The target was the CinA C-terminal domain-containing protein from Clostridia.

Target sequence: MKNALVIEQLKKNSFTISVAESCTGGLLSAALTSIPGSSECFGYGAITYSNQAKHETLGVPWEILQEFGAVSYQTAFWMAKCVRKIAQSHLGVSITGIAGPAGGSERKPVGLVFMALAKEGFCVAQKYYFQGDREEIRRLTVSRALDLIIQYGVVNDENFYRT

Starting minibinder sequence: MVKREGYKVDVEVFPDGSTQIIIRQAKGIKPELVFGLAVELVELKAIANKNSKEAKAVQARIDELEALLEANRKALQ

The predicted pose of the binder on its target:
Amino acid sequence: MKNALVIEQLKKNSFTISVAESCTGGLLSAALTSIPGSSECFGYGAITYSNQAKHETLGVPWEILQEFGAVSYQTAFWMAKCVRKIAQSHLGVSITGIAGPAGGSERKPVGLVFMALAKEGFCVAQKYYFQGDREEIRRLTVSRALDLIIQYGVVNDENFYRT
Amino acid sequence: MVKREGYKVDVEVFPDGSTQIIIRQAKGIKPELVFGLAVELVELKAIANKNSKEAKAVQARIDELEALLEANRKALQ
């Protein structure tokens, strides 16, 4: 199970993680906390389901929300950076997207999801177009967010930190 | 791929149309300044990957963005 692997890797490396969720409504946090011992590495999650919440509670700049919208590379990046700072965690992970059935447009269709992971000296952000109904889009989003953490979360890059 | 002291920026377009941006930077360097350029670059590469006609239309801007990321790294601090 991907969530168990994430928790195992974080604990082994003494890494802490925080999350900022929107369209997943807490499902990523629930996947992490379902693993016994997760409190050793997961201490904070924010469900920022509105632009006002993203700005007021996480600190995403209004200018970013106004120019690019809540569902954007820029907003995902800032959500990850902000939640990491709030929690003082090694990793911050964010999700923002359109799970549907309403809320999409021709430029930003239902199934459009951005996610990001921030850590010291590193950030990665991803854009996906998921297919399916609301519940499947949310499930796929959590699955890919866990992949993001597995792939980039605890990997040491000596060239990045030591040179 | 741009690799320089201070920043390393990688962008990727995957076969399913999803995209990725990676930024690595030295301690104390703020990635916000290069992130906008990286977003534009990955979006143009996604356009280029879909269609050879569109690739020609955006290639000059892609080249310019790659050069900007390479040449003006210190101006992004």
């Amino acid at each position: 199970m991907k969530n168990a692997l994430v928790i195992e890797q974080l604990k082994k490396n003494s890494f802490t993680i925080s999350v900022a969720e929107s369209c997943t409504g807490g499902l990523l946090s629930a996947a992490l906390t379902s693993i016994p011992g997760s409190s050793e590495c997961f201490g904070y999650g924010a469900i920022t389901y509105s632009n006002q919440a993203k700005h007021e509670t996480l600190g995403v700049p209004w200018e970013i929300l106004q120019e690019f919208g809540a569902v954007s590379y820029q907003t995902a990046f800032w959500m990850a950076k902000c939640v990491r700072k709030i929690a003082q965690s090694h990793l911050g992970v964010s999700i923002t997207g359109i799970a549907g059935p309403a809320g999409g447009s021709e430029r930003k269709p239902v199934g459009l999801v951005f996610m990001a992971l921030a850590k010291e000296g590193f950030c990665v952000a991803q854009k996906y177009y998921f297919q399916g109904d609301r519940e499947e889009i949310r499930r796929l989003t959590v699955s890919r967010a866990l992949d993001l953490i597995i792939q980039y979360g605890v990997v040491n890059d000596e060239n990045f930190y030591r040179t | 791929m741009v690799k320089r002291e201070g920043y390393k920026v990688d962008v990727e377009v995957f076969p399913d149309g999803s995209t990725q941006i990676i930024i690595r930077q030295a301690k104390g360097i703020k990635p916000e300044l290069v992130f906008g350029l990286a977003v534009e670059l990955v979006e143009l590469k996604a356009i280029a990957n879909k269609n050879s006609k569109e690739a020609k239309a955006v290639q000059a801007r892609i080249d310019e963005l790659e050069a900007l990321l390479e040449a003006n790294r210190k101006a992004l601090q």

All structures and effects on binding were computed, not measured.

## Variant 1: T19→E

T19→E seemed not to matter for predicted binding. In the binder's third strand, T19 had hydrogen-bonded to target Y73 and paired backbones with target K127. Glutamate did both, lay against the two residues and added a salt bridge to the lysine. Backbone hydrogen bonds from binder positions 19 and 20 to Y73 were lost, possibly offsetting the gain. The starting design remained the parent sequence, the best so far.

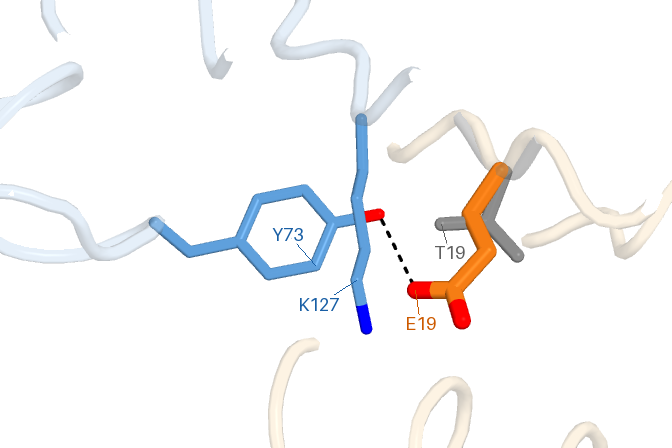
T19→E beside target Y73 and K127, with the old side chain gray, the new one orange and target residues blue. Only one of the repeated predictions is pictured each time, with dashes for its possible hydrogen bonds; some don't hold up in repeat predictions, and the text doesn't count them.

## Variant 2: Q20→T

Against the parent sequence, Q20→T was predicted to be equivalent and was not kept. The shorter side chain still hydrogen-bonded to target Q126 but no longer reached target V124 or Y152. New contacts elsewhere, including binder E43 with target Y73, may have compensated.

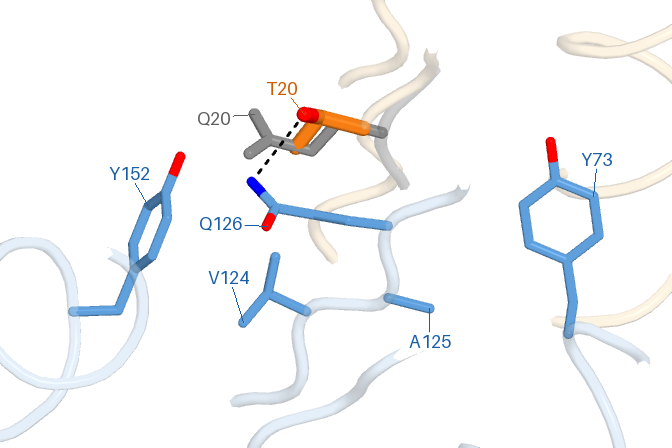
Q20→T with target Y73, V124, Q126 and Y152.

## Variant 3: K53→P

For K53→P, the model expected binding to hold, and the parent sequence stayed. Proline can disrupt a helix, but neither residue at this site in the binder's second helix made a stable contact with the target.

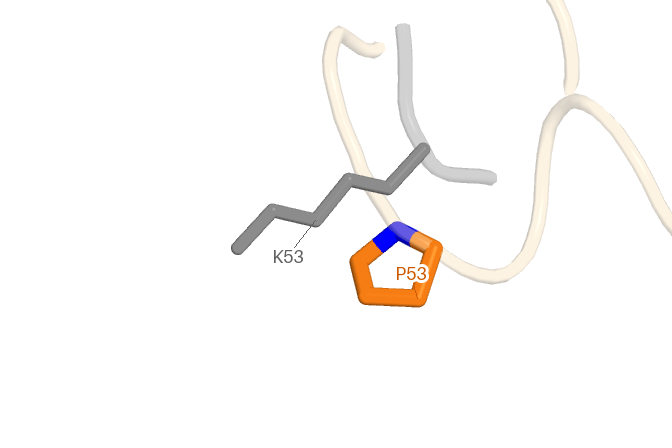
K53→P, with no target residue near enough to draw.

## Variant 4: T19→V, I21→L, Q25→I, E32→Q

Predicted binding after T19→V, I21→L, Q25→I and E32→Q was greatly reduced. The third strand kept its backbone pairing, but V19 could not hydrogen-bond to target Y73, L21 no longer rested on that ring, and I25 lost the packing against target G121. In the binder's first helix, Q32 only grazed target W78, giving up target F77 and the salt bridge to target K81. No single loss could be blamed, and the set was dropped.

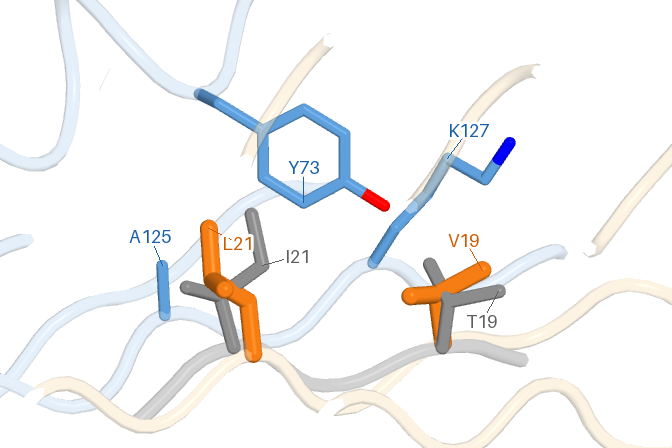
T19→V and I21→L with target Y73, A125 and K127.

## Variant 5: T19→E, Q20→T, I21→V, Q25→Y

Together, T19→E, Q20→T, I21→V and Q25→Y appeared to make little difference to modelled binding and were not adopted. Binder E19 and T20 behaved as they had singly, and V21 preserved the contact with target Y73. Y25 reached target F122 and hydrogen-bonded to the backbone of target K119, while binder E32 lost its salt bridge. Gains and losses may have cancelled.

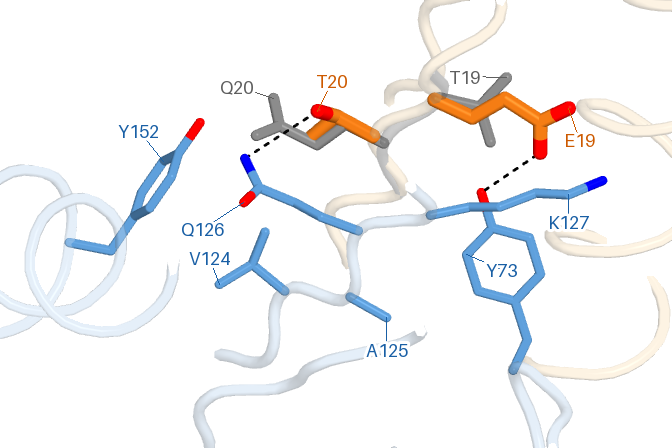
Q20→T and T19→E with target Y73, Q126, K127 and Y152.

## Variant 6: P31→F

P31→F came out level with the parent sequence in the prediction and was left out. In the first helix, phenylalanine kept proline's contact with target F77 and added target C123. Binder I23 lost C123 and binder E32 lost F77, suggesting that the ring mostly took over surface its neighbours had covered.

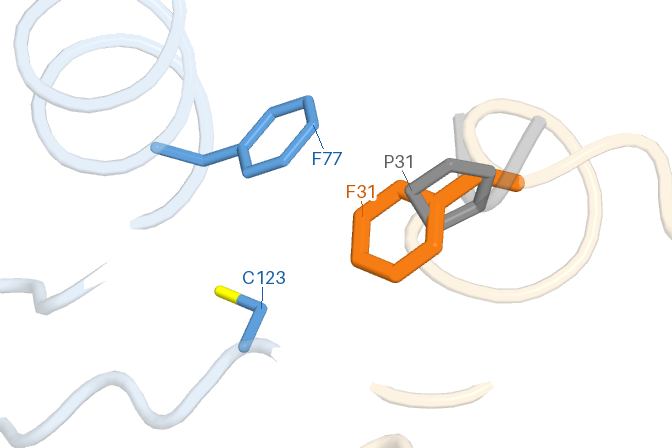
P31→F beside target F77 and C123.

## Variant 7: S18→R, R24→H, K27→E, V42→I

With S18→R, R24→H, K27→E and V42→I, the model expected binding to fall sharply. In the third strand, R18 still touched target Y128 but brought a positive charge near target R144. H24 exchanged arginine's contact with target F160 and salt bridge to target D157 for a hydrogen bond to target E158. Binder E27 and I42 changed few contacts. Repulsion and the loss of R24 were plausible causes, though neither was isolated, and the set was discarded.

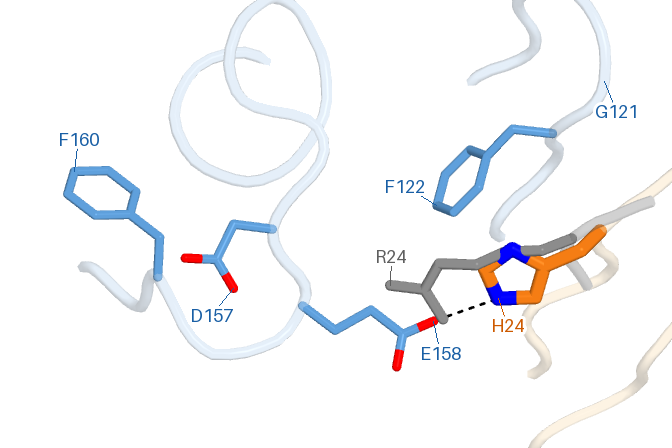
R24→H with target F122, D157, E158 and F160.

## Variant 8: K8→E, T19→E, Q20→T, Q25→W

After K8→E, T19→E, Q20→T and Q25→W, computed binding improved. In the binder's second strand, E8 settled against target F160, where lysine had made no lasting contact. In the third, W25 kept the backbone bond to target G121 and spread its large ring over target F122 and C123. E19 and T20 repeated their earlier, neutral interactions, which pointed toward positions 8 and 25 without separating them. All four mutations entered the parent sequence.

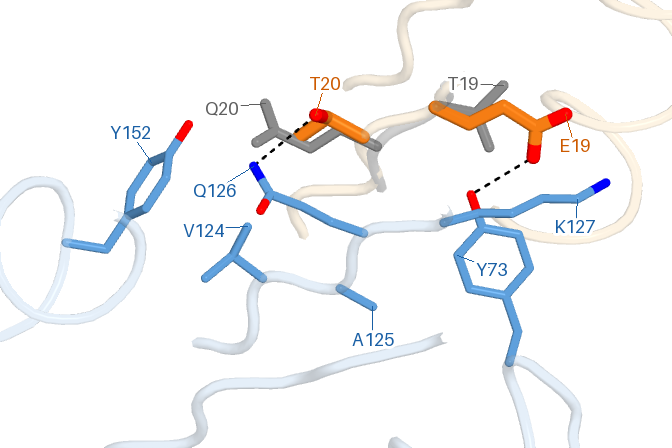
Q20→T and T19→E among target Y73, V124, Q126, K127 and Y152.

## Variant 9: T20→R, V58→T, E66→K, A71→D

T20→R, V58→T, E66→K and A71→D seemed neutral for predicted binding and were not retained. R20 reached target V124 and hydrogen-bonded to target Y152 instead of Q126, apparently an even trade. The other three sites lay in the binder's second helix and did not engage the target.

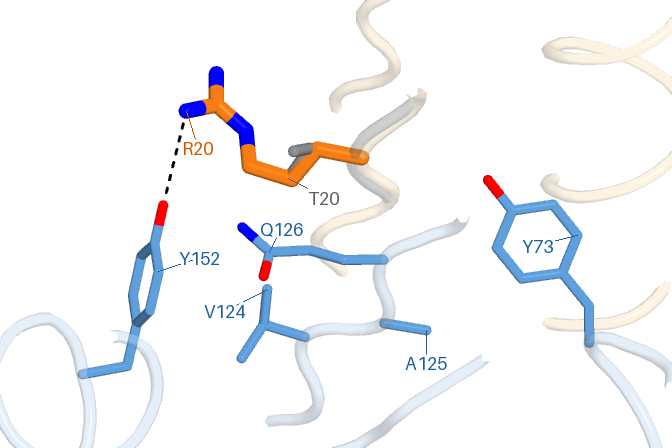
T20→R with target V124, Q126 and Y152.

## Variant 10: K45→A

Compared with the parent sequence, K45→A was predicted to bind better. Neither residue at this first-helix position held a contact with the target. Binder P31 and E32 lost touch with target F77, as did binder V42 with target Y73, so the contacts did not explain the gain. A45 was carried forward.

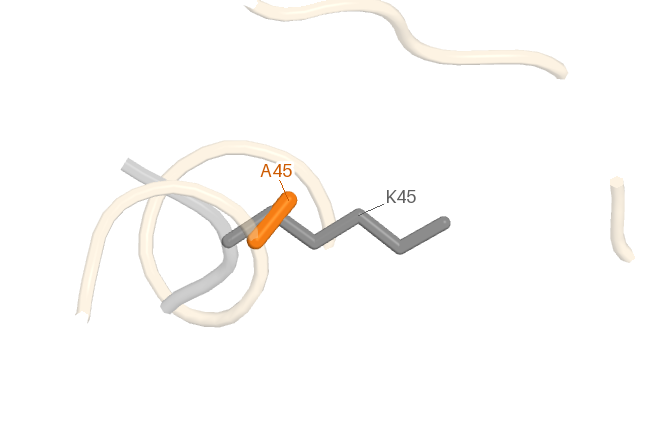
K45→A, with no target residue close enough to show.

## Variant 11: Y7→I, G17→N, R24→N, K27→F

For Y7→I, G17→N, R24→N and K27→F, the model expected a steep fall in binding. N24 kept target F122 but lost target F160, and I7 gave up tyrosine's faint contact with that same ring. Binder F27, in a loop, gained target E120, while packing against target Y73, C123 and A125 thinned elsewhere. Poorer coverage of F160 may have contributed. The parent sequence was unchanged.

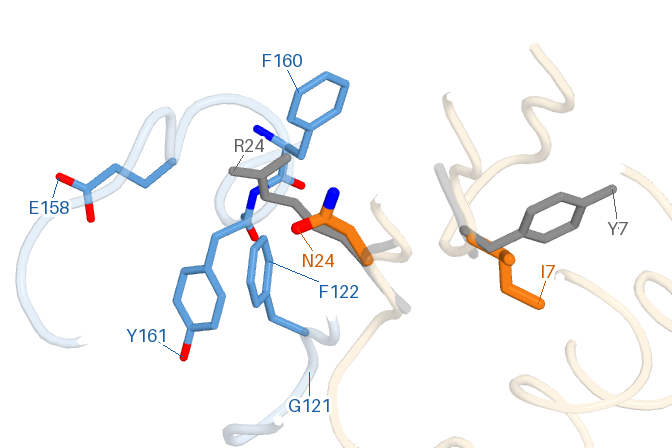
R24→N and Y7→I with target F122, E158, F160 and Y161.

## Variant 12: G6→D, E8→Q, T20→Q, K53→P

Modelled binding after G6→D, E8→Q, T20→Q and K53→P was much reduced, and none was kept. The contacts gave no clear reason: binder Q8 still met target F160, Q20 regained target V124 and Y152, and D6 and P53 stayed off the interface. Losing the charge at position 8 or the flexible loop glycine could have mattered.

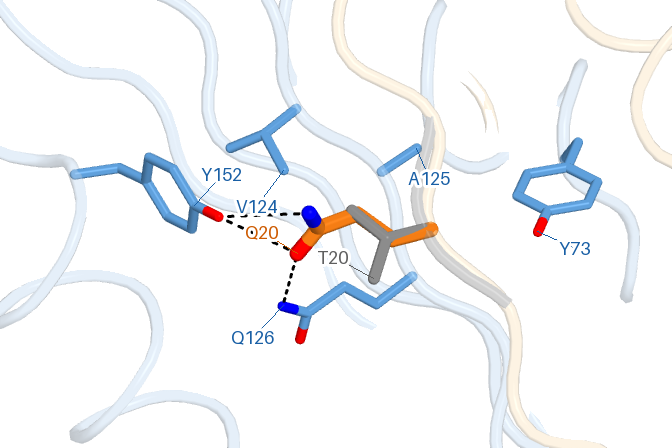
T20→Q with target V124, Q126 and Y152.

## Variant 13: E5→F, E8→F, S18→T, I22→K

E5→F, E8→F, S18→T and I22→K seemed to hurt predicted binding badly and were dropped. Binder F8 only brushed target F160. K22 kept isoleucine's partners, target F122, V124 and Y152, but put a charge on this largely nonpolar patch. Either change could have been costly. Binder T18 still met target Y128, and F5 made no steady contact from its loop.

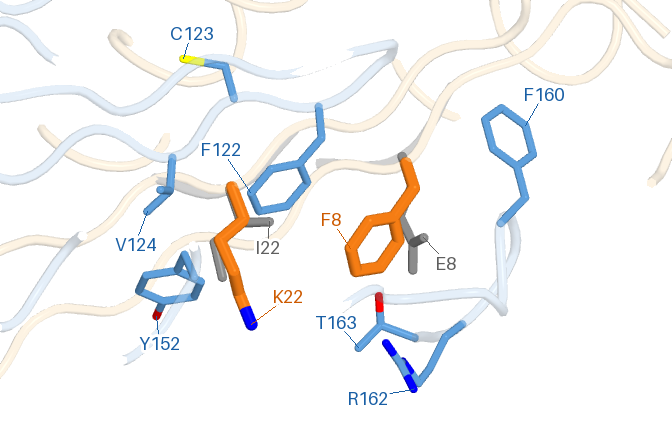
I22→K and E8→F with target F122, V124, Y152 and F160.

## Variant 14: E19→D

Relative to the parent sequence, E19→D was computed to be far worse and was rejected. Aspartate retained the hydrogen bond to target Y73 and the salt bridge to target K127, even adding a bond to the lysine's backbone. The contacts did not account for the drop, although a side chain one carbon shorter might have made them with poorer geometry.

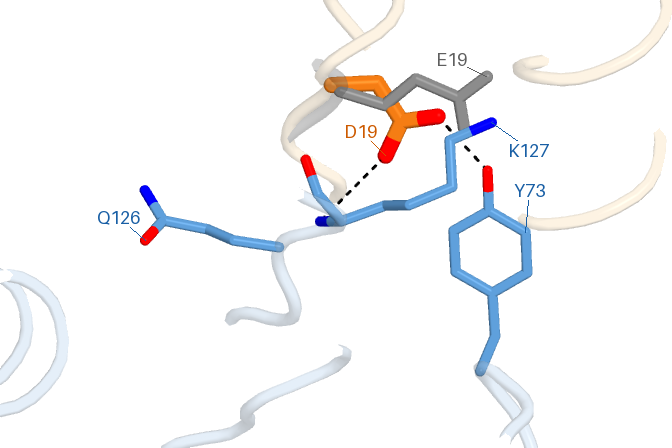
E19→D with target Y73, Q126 and K127.

## Variant 15: E8→H

For E8→H, the model expected binding to fall, so glutamate stayed. Histidine lay against target F160, as glutamate had. Touching that ring was apparently not enough, and the negative charge or shape of binder E8 may have mattered too.

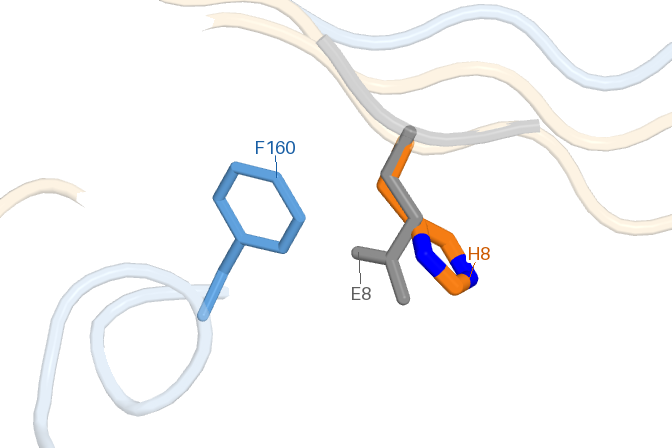
E8→H beside target F160.

## Variant 16: Y7→W, I21→V, I23→V, E32→M

Predicted binding after Y7→W, I21→V, I23→V and E32→M was about unchanged, and the parent sequence stood. Both valines, branched like isoleucine and well suited to a strand, preserved the backbone pairing with target A125 and C123. Binder M32 touched target F77 as well as W78, whereas binder W7 lost a marginal contact with target F160.

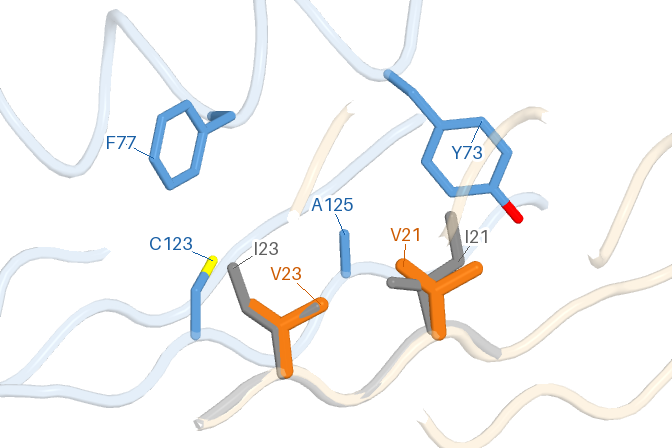
I21→V and I23→V with target Y73, F77, C123 and A125.

## Variant 17: I23→V

Alone, I23→V did not seem to affect computed binding and was not taken up. Valine kept both the backbone hydrogen bond and the packing with target C123, suggesting that isoleucine's extra carbon was dispensable.

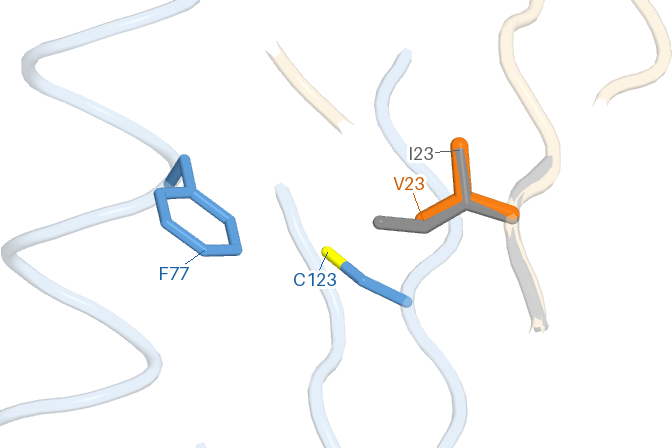
I23→V beside target F77 and C123.

## Variant 18: A26→E

Set against the parent sequence, A26→E was predicted to be worse, and alanine stayed. Neither residue, in the loop after the binder's third strand, made a persistent target contact. Binder P31 and V42 regained target F77 and Y73, respectively, which left the decline unexplained.

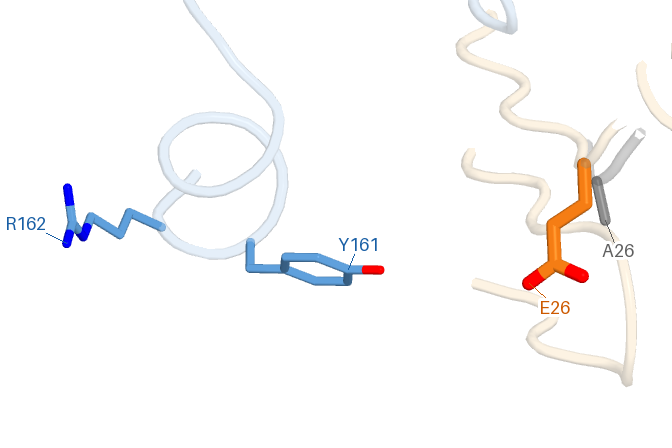
A26→E with target Y161 and R162.

## Variant 19: E8→K

For E8→K, the model expected binding to fall substantially. Restoring the starting lysine removed the contact with target F160 and left only a glancing one with target Y161. This reversal isolated binder position 8 and supported the inference that K8→E had contributed to the gain in variant 8. E8 was retained.

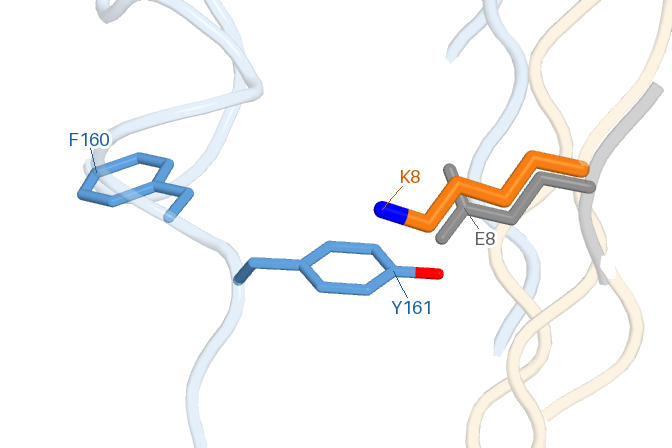
E8→K with target F160 and Y161.

## Final design

The best design was variant 10, which carried K8→E, T19→E, Q20→T, Q25→W and K45→A. It was predicted to bind far better than the start, and its interface was modelled with confidence.

Final sequence: MVKREGYEVDVEVFPDGSETIIIRWAKGIKPELVFGLAVELVELAAIANKNSKEAKAVQARIDELEALLEANRKALQ

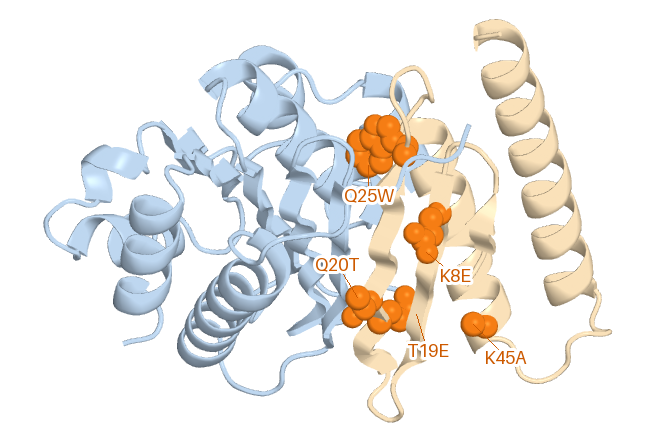
The final complex, with the target pale blue, the binder pale orange and side chains that differ from the start as orange spheres.

## What the predictions favored

The predictions favored a binder strand whose positions 19, 21, 23 and 25 paired backbones with target K127, A125, C123 and G121. Glutamate at 19 suited target Y73 and K127, as threonine had at the start. Isoleucine or valine served at 21 and 23, and position 20 accepted threonine, glutamine or arginine. Nonpolar I22 covered target F122, V124 and Y152, the long R24 reached target F122 and F160, and aromatic W25 lay over target F122 and C123, though none of these three was tested alone.

Outside that strand, the clearest preference was for glutamate at binder position 8, beside target F160. Alanine was favored over lysine at 45 for unclear reasons. Hydrophobic binder residues F35 and V39, never mutated, rested on target Y73, with F35 also meeting target F77 and A125.

Single mutations argued against lysine or histidine at binder position 8, aspartate at 19 and glutamate at 26. Combined mutations argued, less firmly, against placing a positive charge near target R144, putting a charge at binder position 22, shortening binder R24 or stripping contacts from target Y73.